Q: The target is an anti-anti-sigma factor from Actinomadura.

Target sequence: MQHAWDQPPAIVRVAGDFDVYTAPGVRQELLAAMGWQGEKGPRHVIVDLDDADHVDAPGLGVLMGAHYRLLERGGGVLLVSTHERHRRLHRLTGIAEPVPPVTKGIPLYDSVEQALTAARQDRPT

Starting binder sequence: MSRRERRRARRRRERNFADTREFRARVRRRIDDPDSGLSPEDRRQLRAFLAFFDQWVRDEKRAFRRA

Co-folded model of the target and the binder:
């Protein structure tokens, strides 16, 4: 059985701040979760912001960078939050919207379980 | 990964880099458009957002070239 090619999504939970000051640390967590050293890793990373204290748009910029890396594997970043302030940033930055001709955006879900379900249904072509 | 799969991944990566330019331009147009409805704070947030995104893209391009 070869399950290394279709690893389950990695889950990165942000506790505390995700802003201009902490974004570099979250970036390192994302790189570690993705297997950034050229080894195989998951196609999807779920970033759970539901317990985060302060989130700002610069933090979300790091997510787009990680997202483009995962698109190479046919996956992407999935966000989780129930907070209106995070939904507003998601709309403000436009990261949900596809970039023609092909690049899909970063979706936002209410729970990790919903994000996991979406990731399992998202197959590379 | 086979040679064929590596070539497909490389082509996908190059398309993704082109898409990053269009995404950046889309956000930039919103920042620069006086009728976009953005507050001054929104514009500051979007400029900072782009700065972090651009830094990641630059870092990825350097790593891609070495690979």
């Amino acid at each position: 059985m070869q399950h290394a090619w279709d690893q389950p999504p990695a889950i990165v939970r942000v506790a505390g701040d995700f802003d201009v000051y902490t974004a570099p640390g979250v970036r390192q967590e994302l790189l570690a979760a993705m297997g950034w050293q050229g080894e195989k890793g998951p196609r999807h990373v779920i970033v759970d912001l539901d317990d985060a204290d302060h989130v700002d748009a610069p933090g979300l910029g790091v997510l787009m960078g990680a997202h483009y890396r995962l698109l190479e594997r046919g996956g992407g970043v999935l966000l989780v939050s129930t907070h209106e302030r995070h939904r507003r940033l998601h709309r403000l930055t436009g990261i949900a919207e596809p970039v023609p001709p092909v690049t899909k955006g970063i979706p936002l879900y209410d729970s990790v379980e919903q994000a996991l379900t979406a990731a399992r249904q998202d197959r590379p072509t | 990964m086979s040679r064929r799969e590596r070539r497909r991944a490389r082509r996908r990566r190059e398309r993704n880099f082109a898409d990053t330019r269009e995404f950046r331009a889309r956000v930039r147009r919103r920042i620069d458009d006086p009728d976009s409805g953005l507050s001054p704070e929104d514009r500051r947030q979007l400029r900072a957002f782009l700065a972090f995104f651009d830094q990641w893209v630059r870092d990825e391009k350097r790593a891609f070239r070495r690979a």

A: All structures and binding outcomes here are predictions from modeled complexes, not measurements.

Q: The first step swaps a glutamate in the binder's second helix, E60A. What happens?

A: Predicted affinity is essentially unchanged. E60 forms a salt bridge with target R69, whereas alanine makes no lasting contact, so that charge pair appears dispensable. The starting binder remains the parent sequence.

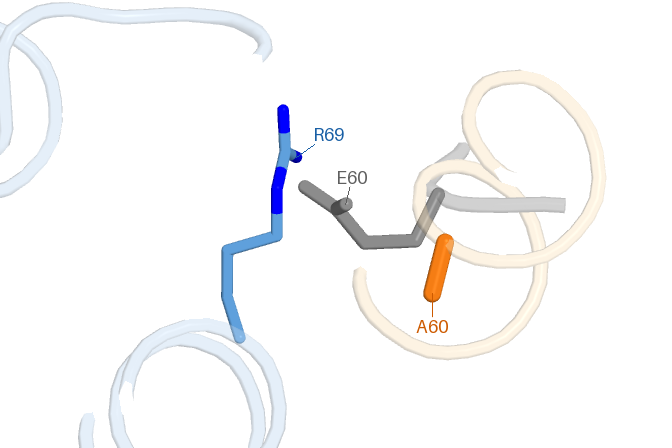
E60A near target R69, with the old side chain in gray, the new one in orange and target residues in blue. Only one of the repeated predictions is pictured each time, with dashes for its possible hydrogen bonds; the discussion ignores those that don't recur across predictions.

Q: What about R30A+Q45A, one swap in each helix?

A: Predicted affinity falls sharply. In the parent sequence, R30 hydrogen-bonds to the backbone of target L92, and Q45 to that of target A57. Alanine side chains can do neither, and the variant has no reliable modeled placement. Either loss could be responsible.

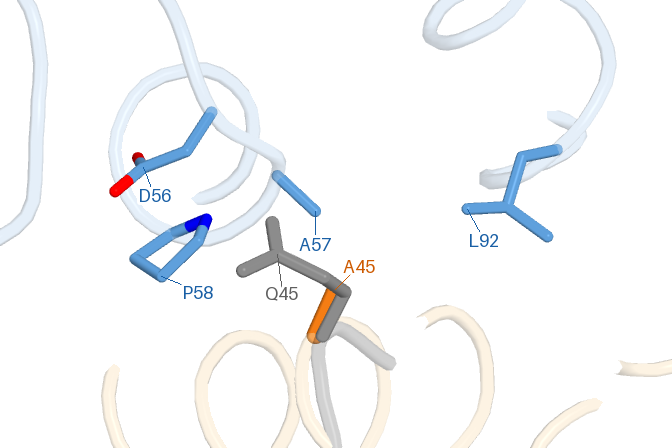
Q45A, with the variant overlaid on the earlier pose, near target A57, P58 and L92.

Q: How does F23L, in the first helix, fare?

A: Predicted affinity is lower. The phenylalanine lies against target M64, I95 and V99, while leucine keeps only V99. Nearby hydrogen bonds from binder D19 and R26 also go. Leucine is hydrophobic too, but is probably too small to span this patch.

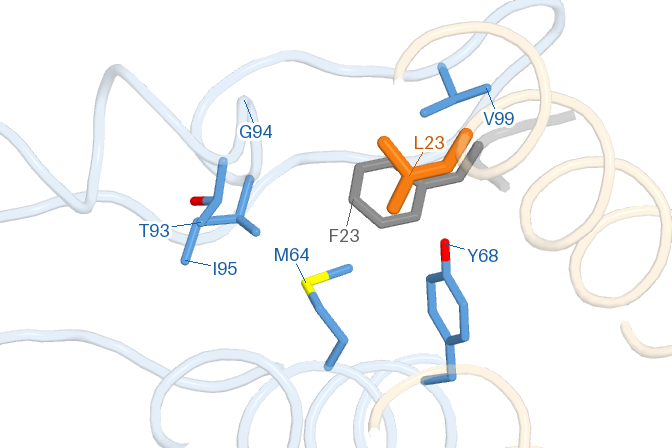
F23L among target M64, Y68, I95 and V99.

Q: And N16S, earlier in that helix?

A: Predicted affinity rises greatly. Asparagine only grazes target Y68, L71 and E72. Serine sits against E72 and hydrogen-bonds to it, while binder D19 gains a backbone hydrogen bond with target Y68. A short hydroxyl side chain seems to fit this spot better than the bulkier amide. The N16S variant becomes the parent sequence.

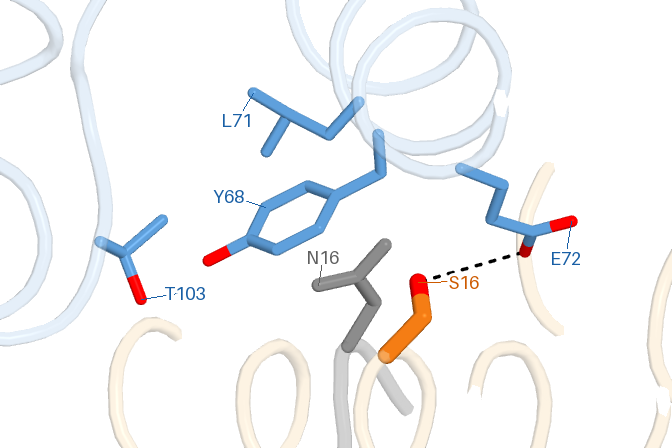
N16S beside target Y68, L71 and E72.

Q: What does D19S do, one helical turn along?

A: The predicted effect is negative. Aspartate rests against target Y68 and hydrogen-bonds to T103. Serine gives up T103 but bonds to Y68 and the backbone of target V99, and touches V102. Binder S16 also fits less closely against target E72. With gains alongside losses, the contacts offer no clear explanation.

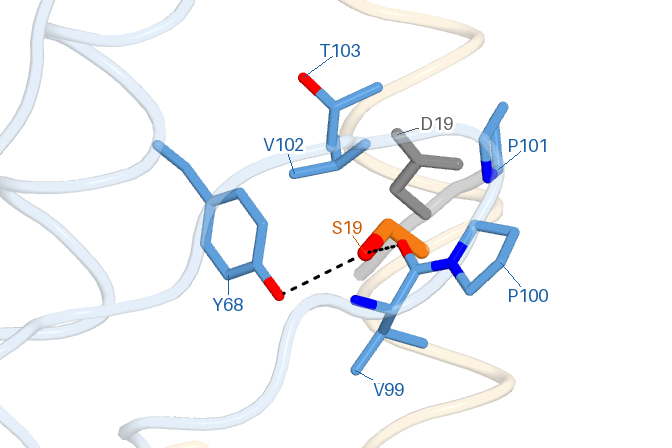
D19S with target Y68, V99, V102 and T103.

Q: Next is E22M+F49Y, one swap per helix.

A: That variant is far inferior by the score. Binder position 22 trades target V99 for P101. Tyrosine at 49 keeps the phenylalanine's neighbors, target A57, L60, G61, M64, T93 and I95. Burying a hydroxyl without a partner in this mostly nonpolar pocket may be costly, but the two swaps cannot be separated.

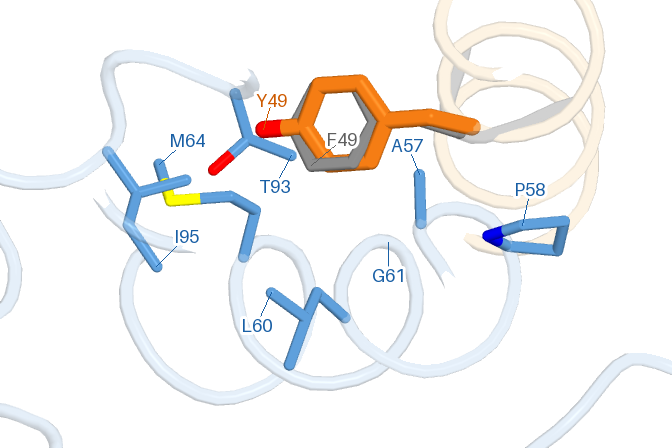
F49Y among target A57, L60, G61, M64, T93 and I95.

Q: What comes of F49H?

A: Predicted affinity is much lower, and the binder's placement becomes uncertain. Histidine is smaller and more polar than phenylalanine, so it probably cannot replace the ring's hydrophobic contacts with target L60, M64 and I95. Since this swap comes alone, it points to F49 as an anchor.

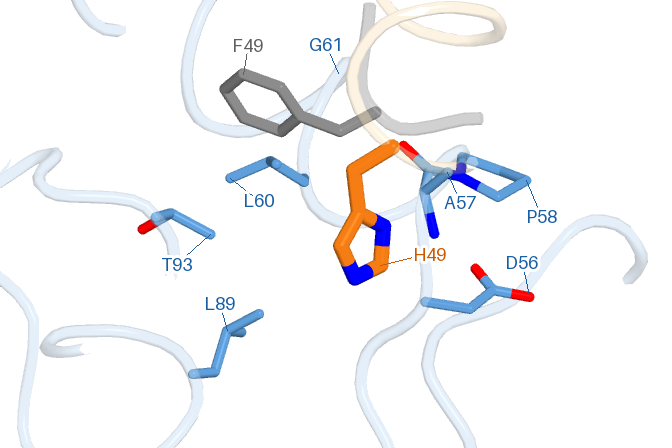
F49H near target A57, L60, G61 and T93.

Q: Back at binder position 60, how does E60N compare?

A: Predicted affinity falls. Asparagine only brushes target R69, ending the salt bridge. Alanine loses that bridge at no apparent cost in the starting binder, so this is an unconvincing cause. Binder R13 and S16 also lose their bonds to target E72, which may matter more, though the reason for that distant change is unclear.

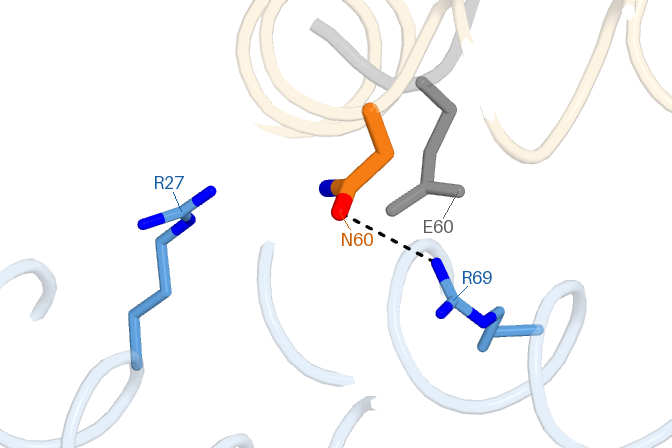
E60N with target R27 and R69.

Q: What is the result of L46E, in the second helix?

A: The predicted effect is strongly negative. Leucine nestles against target L92 and T93, whereas the glutamate variant finds no dependable position on the target. Covering a charged carboxylate with this largely nonpolar surface would strip away its water, a likely reason for the drop.

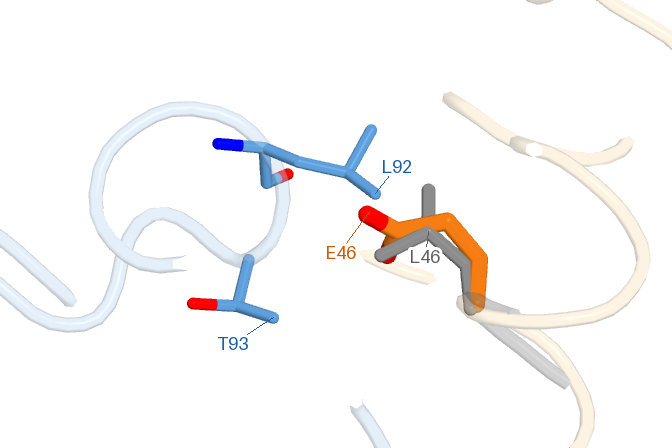
L46E, with the variant overlaid on the earlier pose, beside target L92 and T93.

Q: And D42E, a turn earlier?

A: Predicted affinity holds about level. Aspartate forms a salt bridge with target R88 and touches L92. The longer glutamate keeps only L92, and binder Q45 moves from target A57 to L92. Neither that bridge nor the Q45 hydrogen bond looks essential here. The parent sequence still carries only N16S.

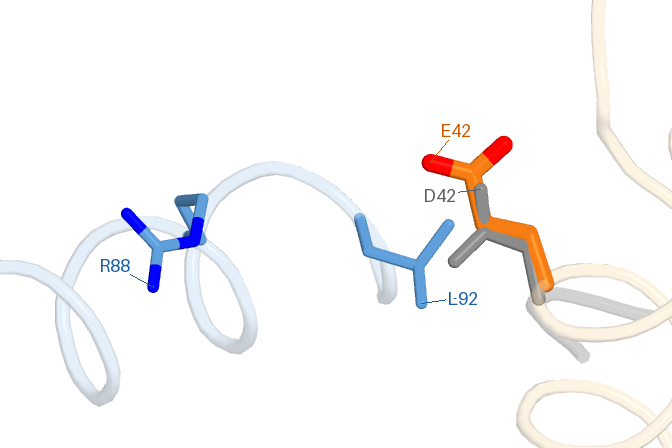
D42E beside target R88 and L92.

Q: How about S16P+R26H, both in the first helix?

A: Predicted affinity falls steeply. Proline cannot make serine's hydrogen bond to target E72, and binder R13 loses its salt bridge to the same residue. Histidine at 26 still touches target V99, as arginine does. Proline tends to disrupt helices, making it the likelier cause, although R26H may contribute.

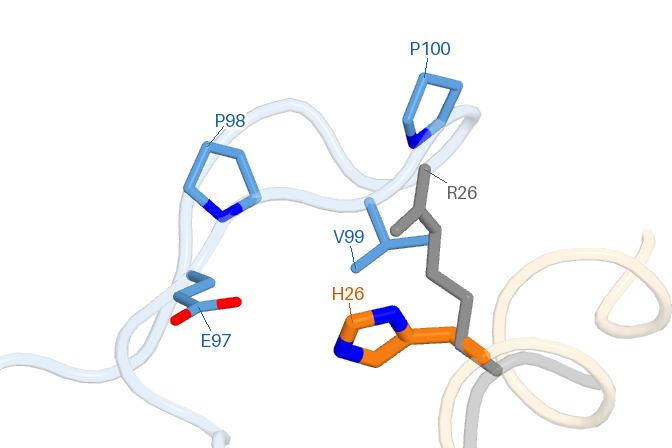
R26H beside target E97, P98, V99 and P100.

Q: What does F52M do in the second helix?

A: The predicted effect is neutral. Methionine reaches the same target residues as phenylalanine: V20, A23, P58, G61 and V62. A long, flexible hydrophobic chain evidently can stand in for the ring here. With no gain, the parent sequence keeps F52.

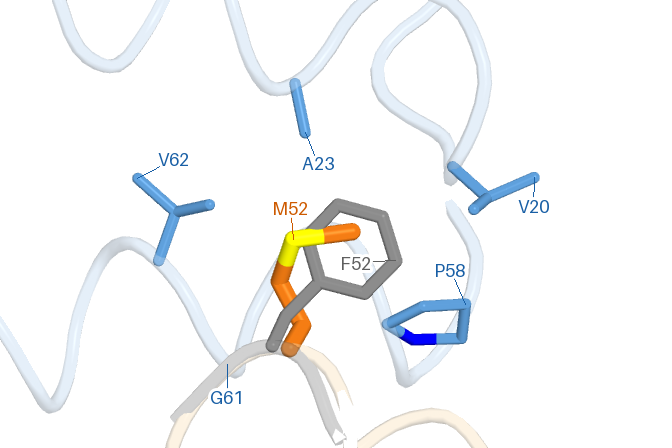
F52M among target V20, A23, P58, G61 and V62.

Q: And next door, F53L?

A: It is inferior by the score. Phenylalanine covers target G61, M64, G65 and Y68, while leucine makes only glancing contact with M64 and G65. Binder S16 also loses target E72. The glycines leave a flat stretch of target helix, which a broad ring probably covers better than a branched chain.

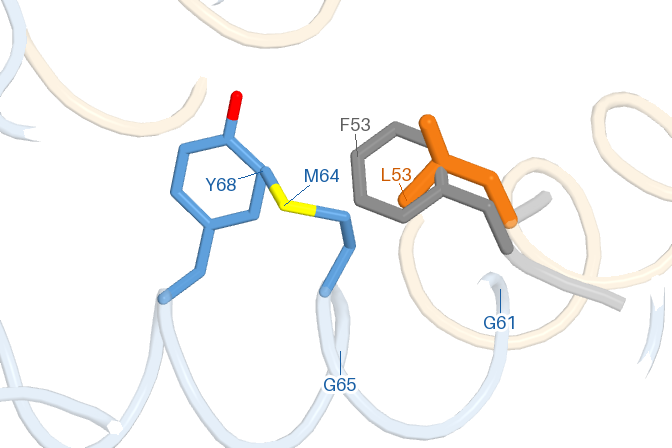
F53L against target G61, M64, G65 and Y68.

Q: The next step is R13L+S16T, in the first helix.

A: Predicted affinity is lower. Leucine at 13 gives up arginine's salt bridge with target E72 and makes no persistent contact. Threonine at 16 keeps the E72 hydrogen bond but leans against target Y68, and binder D19 loses its backbone bond to that tyrosine. The lost charge, the extra methyl group or both could be responsible.

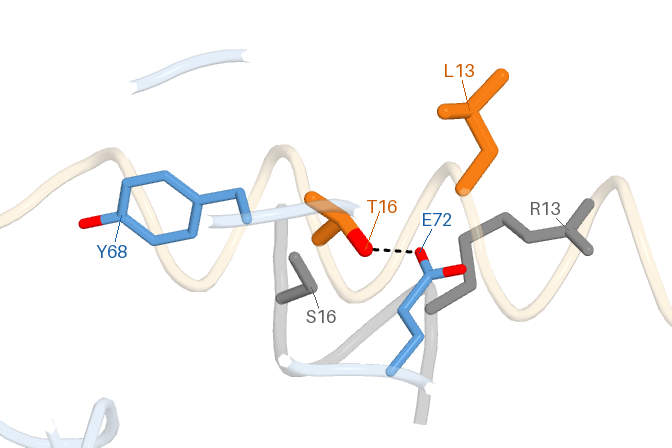
R13L+S16T with target Y68 and E72.

Q: What follows from F49I+W56V, both in the second helix?

A: Predicted affinity is far lower, and the binder shifts on the target. Of the pocket that F49 fills, isoleucine retains only target A57. W56 spreads over target R27, L31, V62, G65 and A66 and hydrogen-bonds to the G65 backbone; valine keeps none of this. Both swaps likely leave too little bulk, though their shares are unknown.

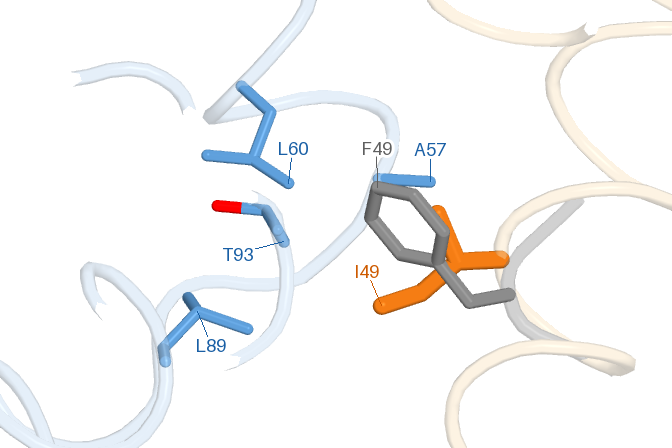
F49I, with the old binder overlaid on the new pose, near target A57, L60, L89 and T93.

Q: Returning to binder position 52, what about F52L?

A: The predicted effect is negative. Leucine still meets target V20 and P58 but loses A23, G61 and V62. Methionine keeps all of these at no predicted cost, so reach seems to matter more than aromatic character.

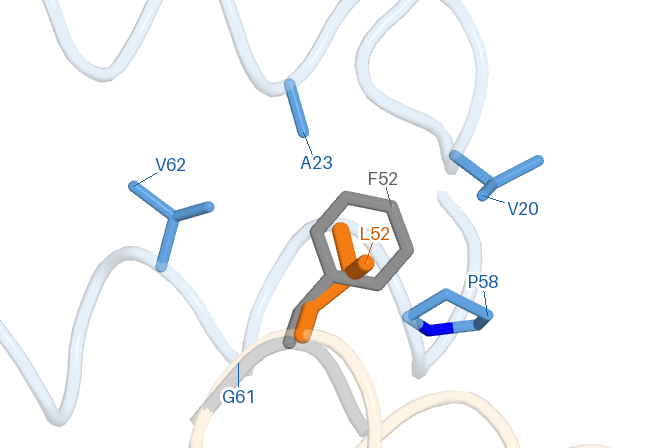
F52L among target V20, A23, P58, G61 and V62.

Q: How does R13L+D19A turn out?

A: Predicted affinity falls. Leucine touches target E72 but cannot pair with its charge. Alanine lies against target Y68 and V99 without the hydrogen bonds made by D19, and binder S16 loses E72 as well. Thinning this polar network is a plausible cause, but neither swap is isolated.

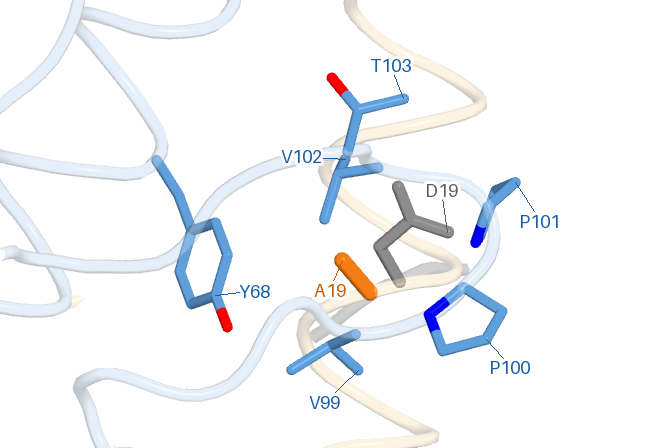
D19A with target Y68, V99, V102 and T103.

Q: And D19N+F52L?

A: Predicted affinity is higher, and this becomes the parent sequence, with N16S retained. Asparagine gives up aspartate's hydrogen bonds but rests against target Y68, P101 and V102. Binder S16 and R26 gain hydrogen bonds to the backbones of target Y68 and G94, respectively. Leucine at 52 touches only target P58 and V62.

Because F52L alone is predicted to be unfavorable, the gain probably comes from D19N or from the combination. A neutral amide may suit the nonpolar target loop better than a charge, while reaching farther than serine or alanine.

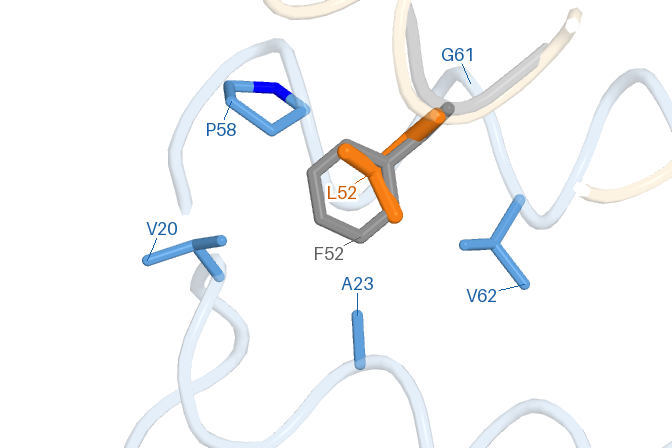
F52L, as part of D19N+F52L, among target V20, A23, P58, G61 and V62.

Q: What does A25R+D42Q do, with a swap in each helix?

A: It is inferior by the score, so it is not carried forward. Binder position 25 stays clear of the target with either residue. Glutamine at 42 keeps target L92 but loses the R88 salt bridge. D42E loses that bridge harmlessly, so the contacts do not explain the drop. Removing the negative charge or adding a positive one might matter.

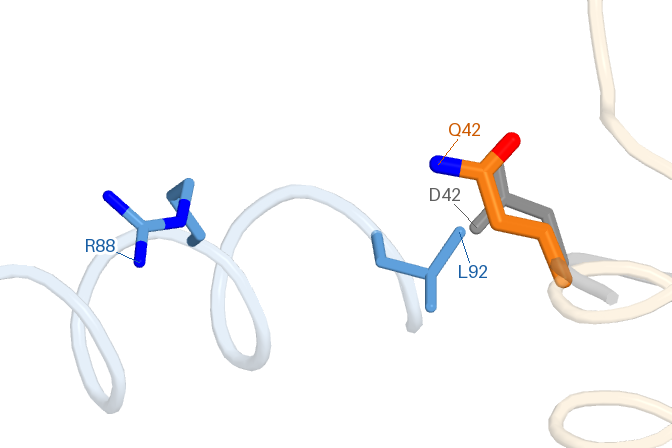
D42Q beside target R88 and L92.

Q: Which design is best overall?

A: The one carrying N16S+D19N+F52L. Its predicted affinity is far higher than the starting binder's, and its interface is modeled with confidence.

Final binder sequence: MSRRERRRARRRRERSFANTREFRARVRRRIDDPDSGLSPEDRRQLRAFLALFDQWVRDEKRAFRRA

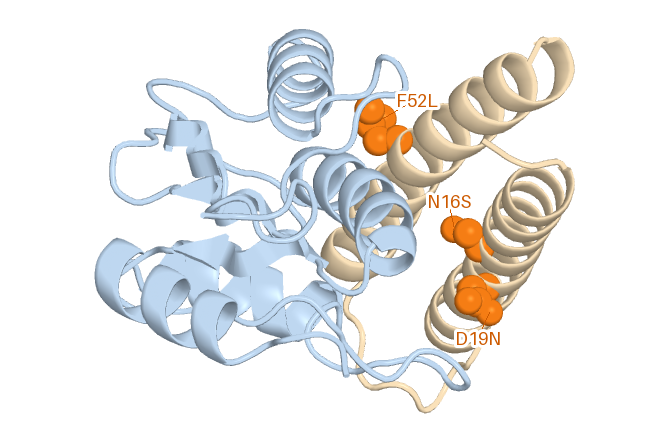
The whole final complex, with the target in pale blue, the binder in pale orange and the side chains changed by N16S+D19N+F52L as orange spheres.

Q: What does this target want from a binder?

A: The predictions favor a hydrophobic core laid along the target helix from A57 to Y68 and the surface around L92 to V99. On the binder, that means phenylalanines at 23, 49 and 53 and leucine at 46. W56 also makes broad contact, though it is only changed in a pair. Position 52 accepts phenylalanine or methionine, while leucine features in a gain only alongside D19N.

Around that core, they favor serine at binder position 16 to hydrogen-bond with target E72, and probably asparagine at 19. Binder R13 near target E72 and R30 at the target's L92 backbone look worth keeping, although the evidence comes from paired swaps. The outlying salt bridges from binder D42 and E60 seem less important, yet not every replacement is tolerated.

The predictions argue against shrinking the rings at binder positions 23 and 53, placing a charge at 46 or a polar ring at 49, and, less certainly, putting proline at 16.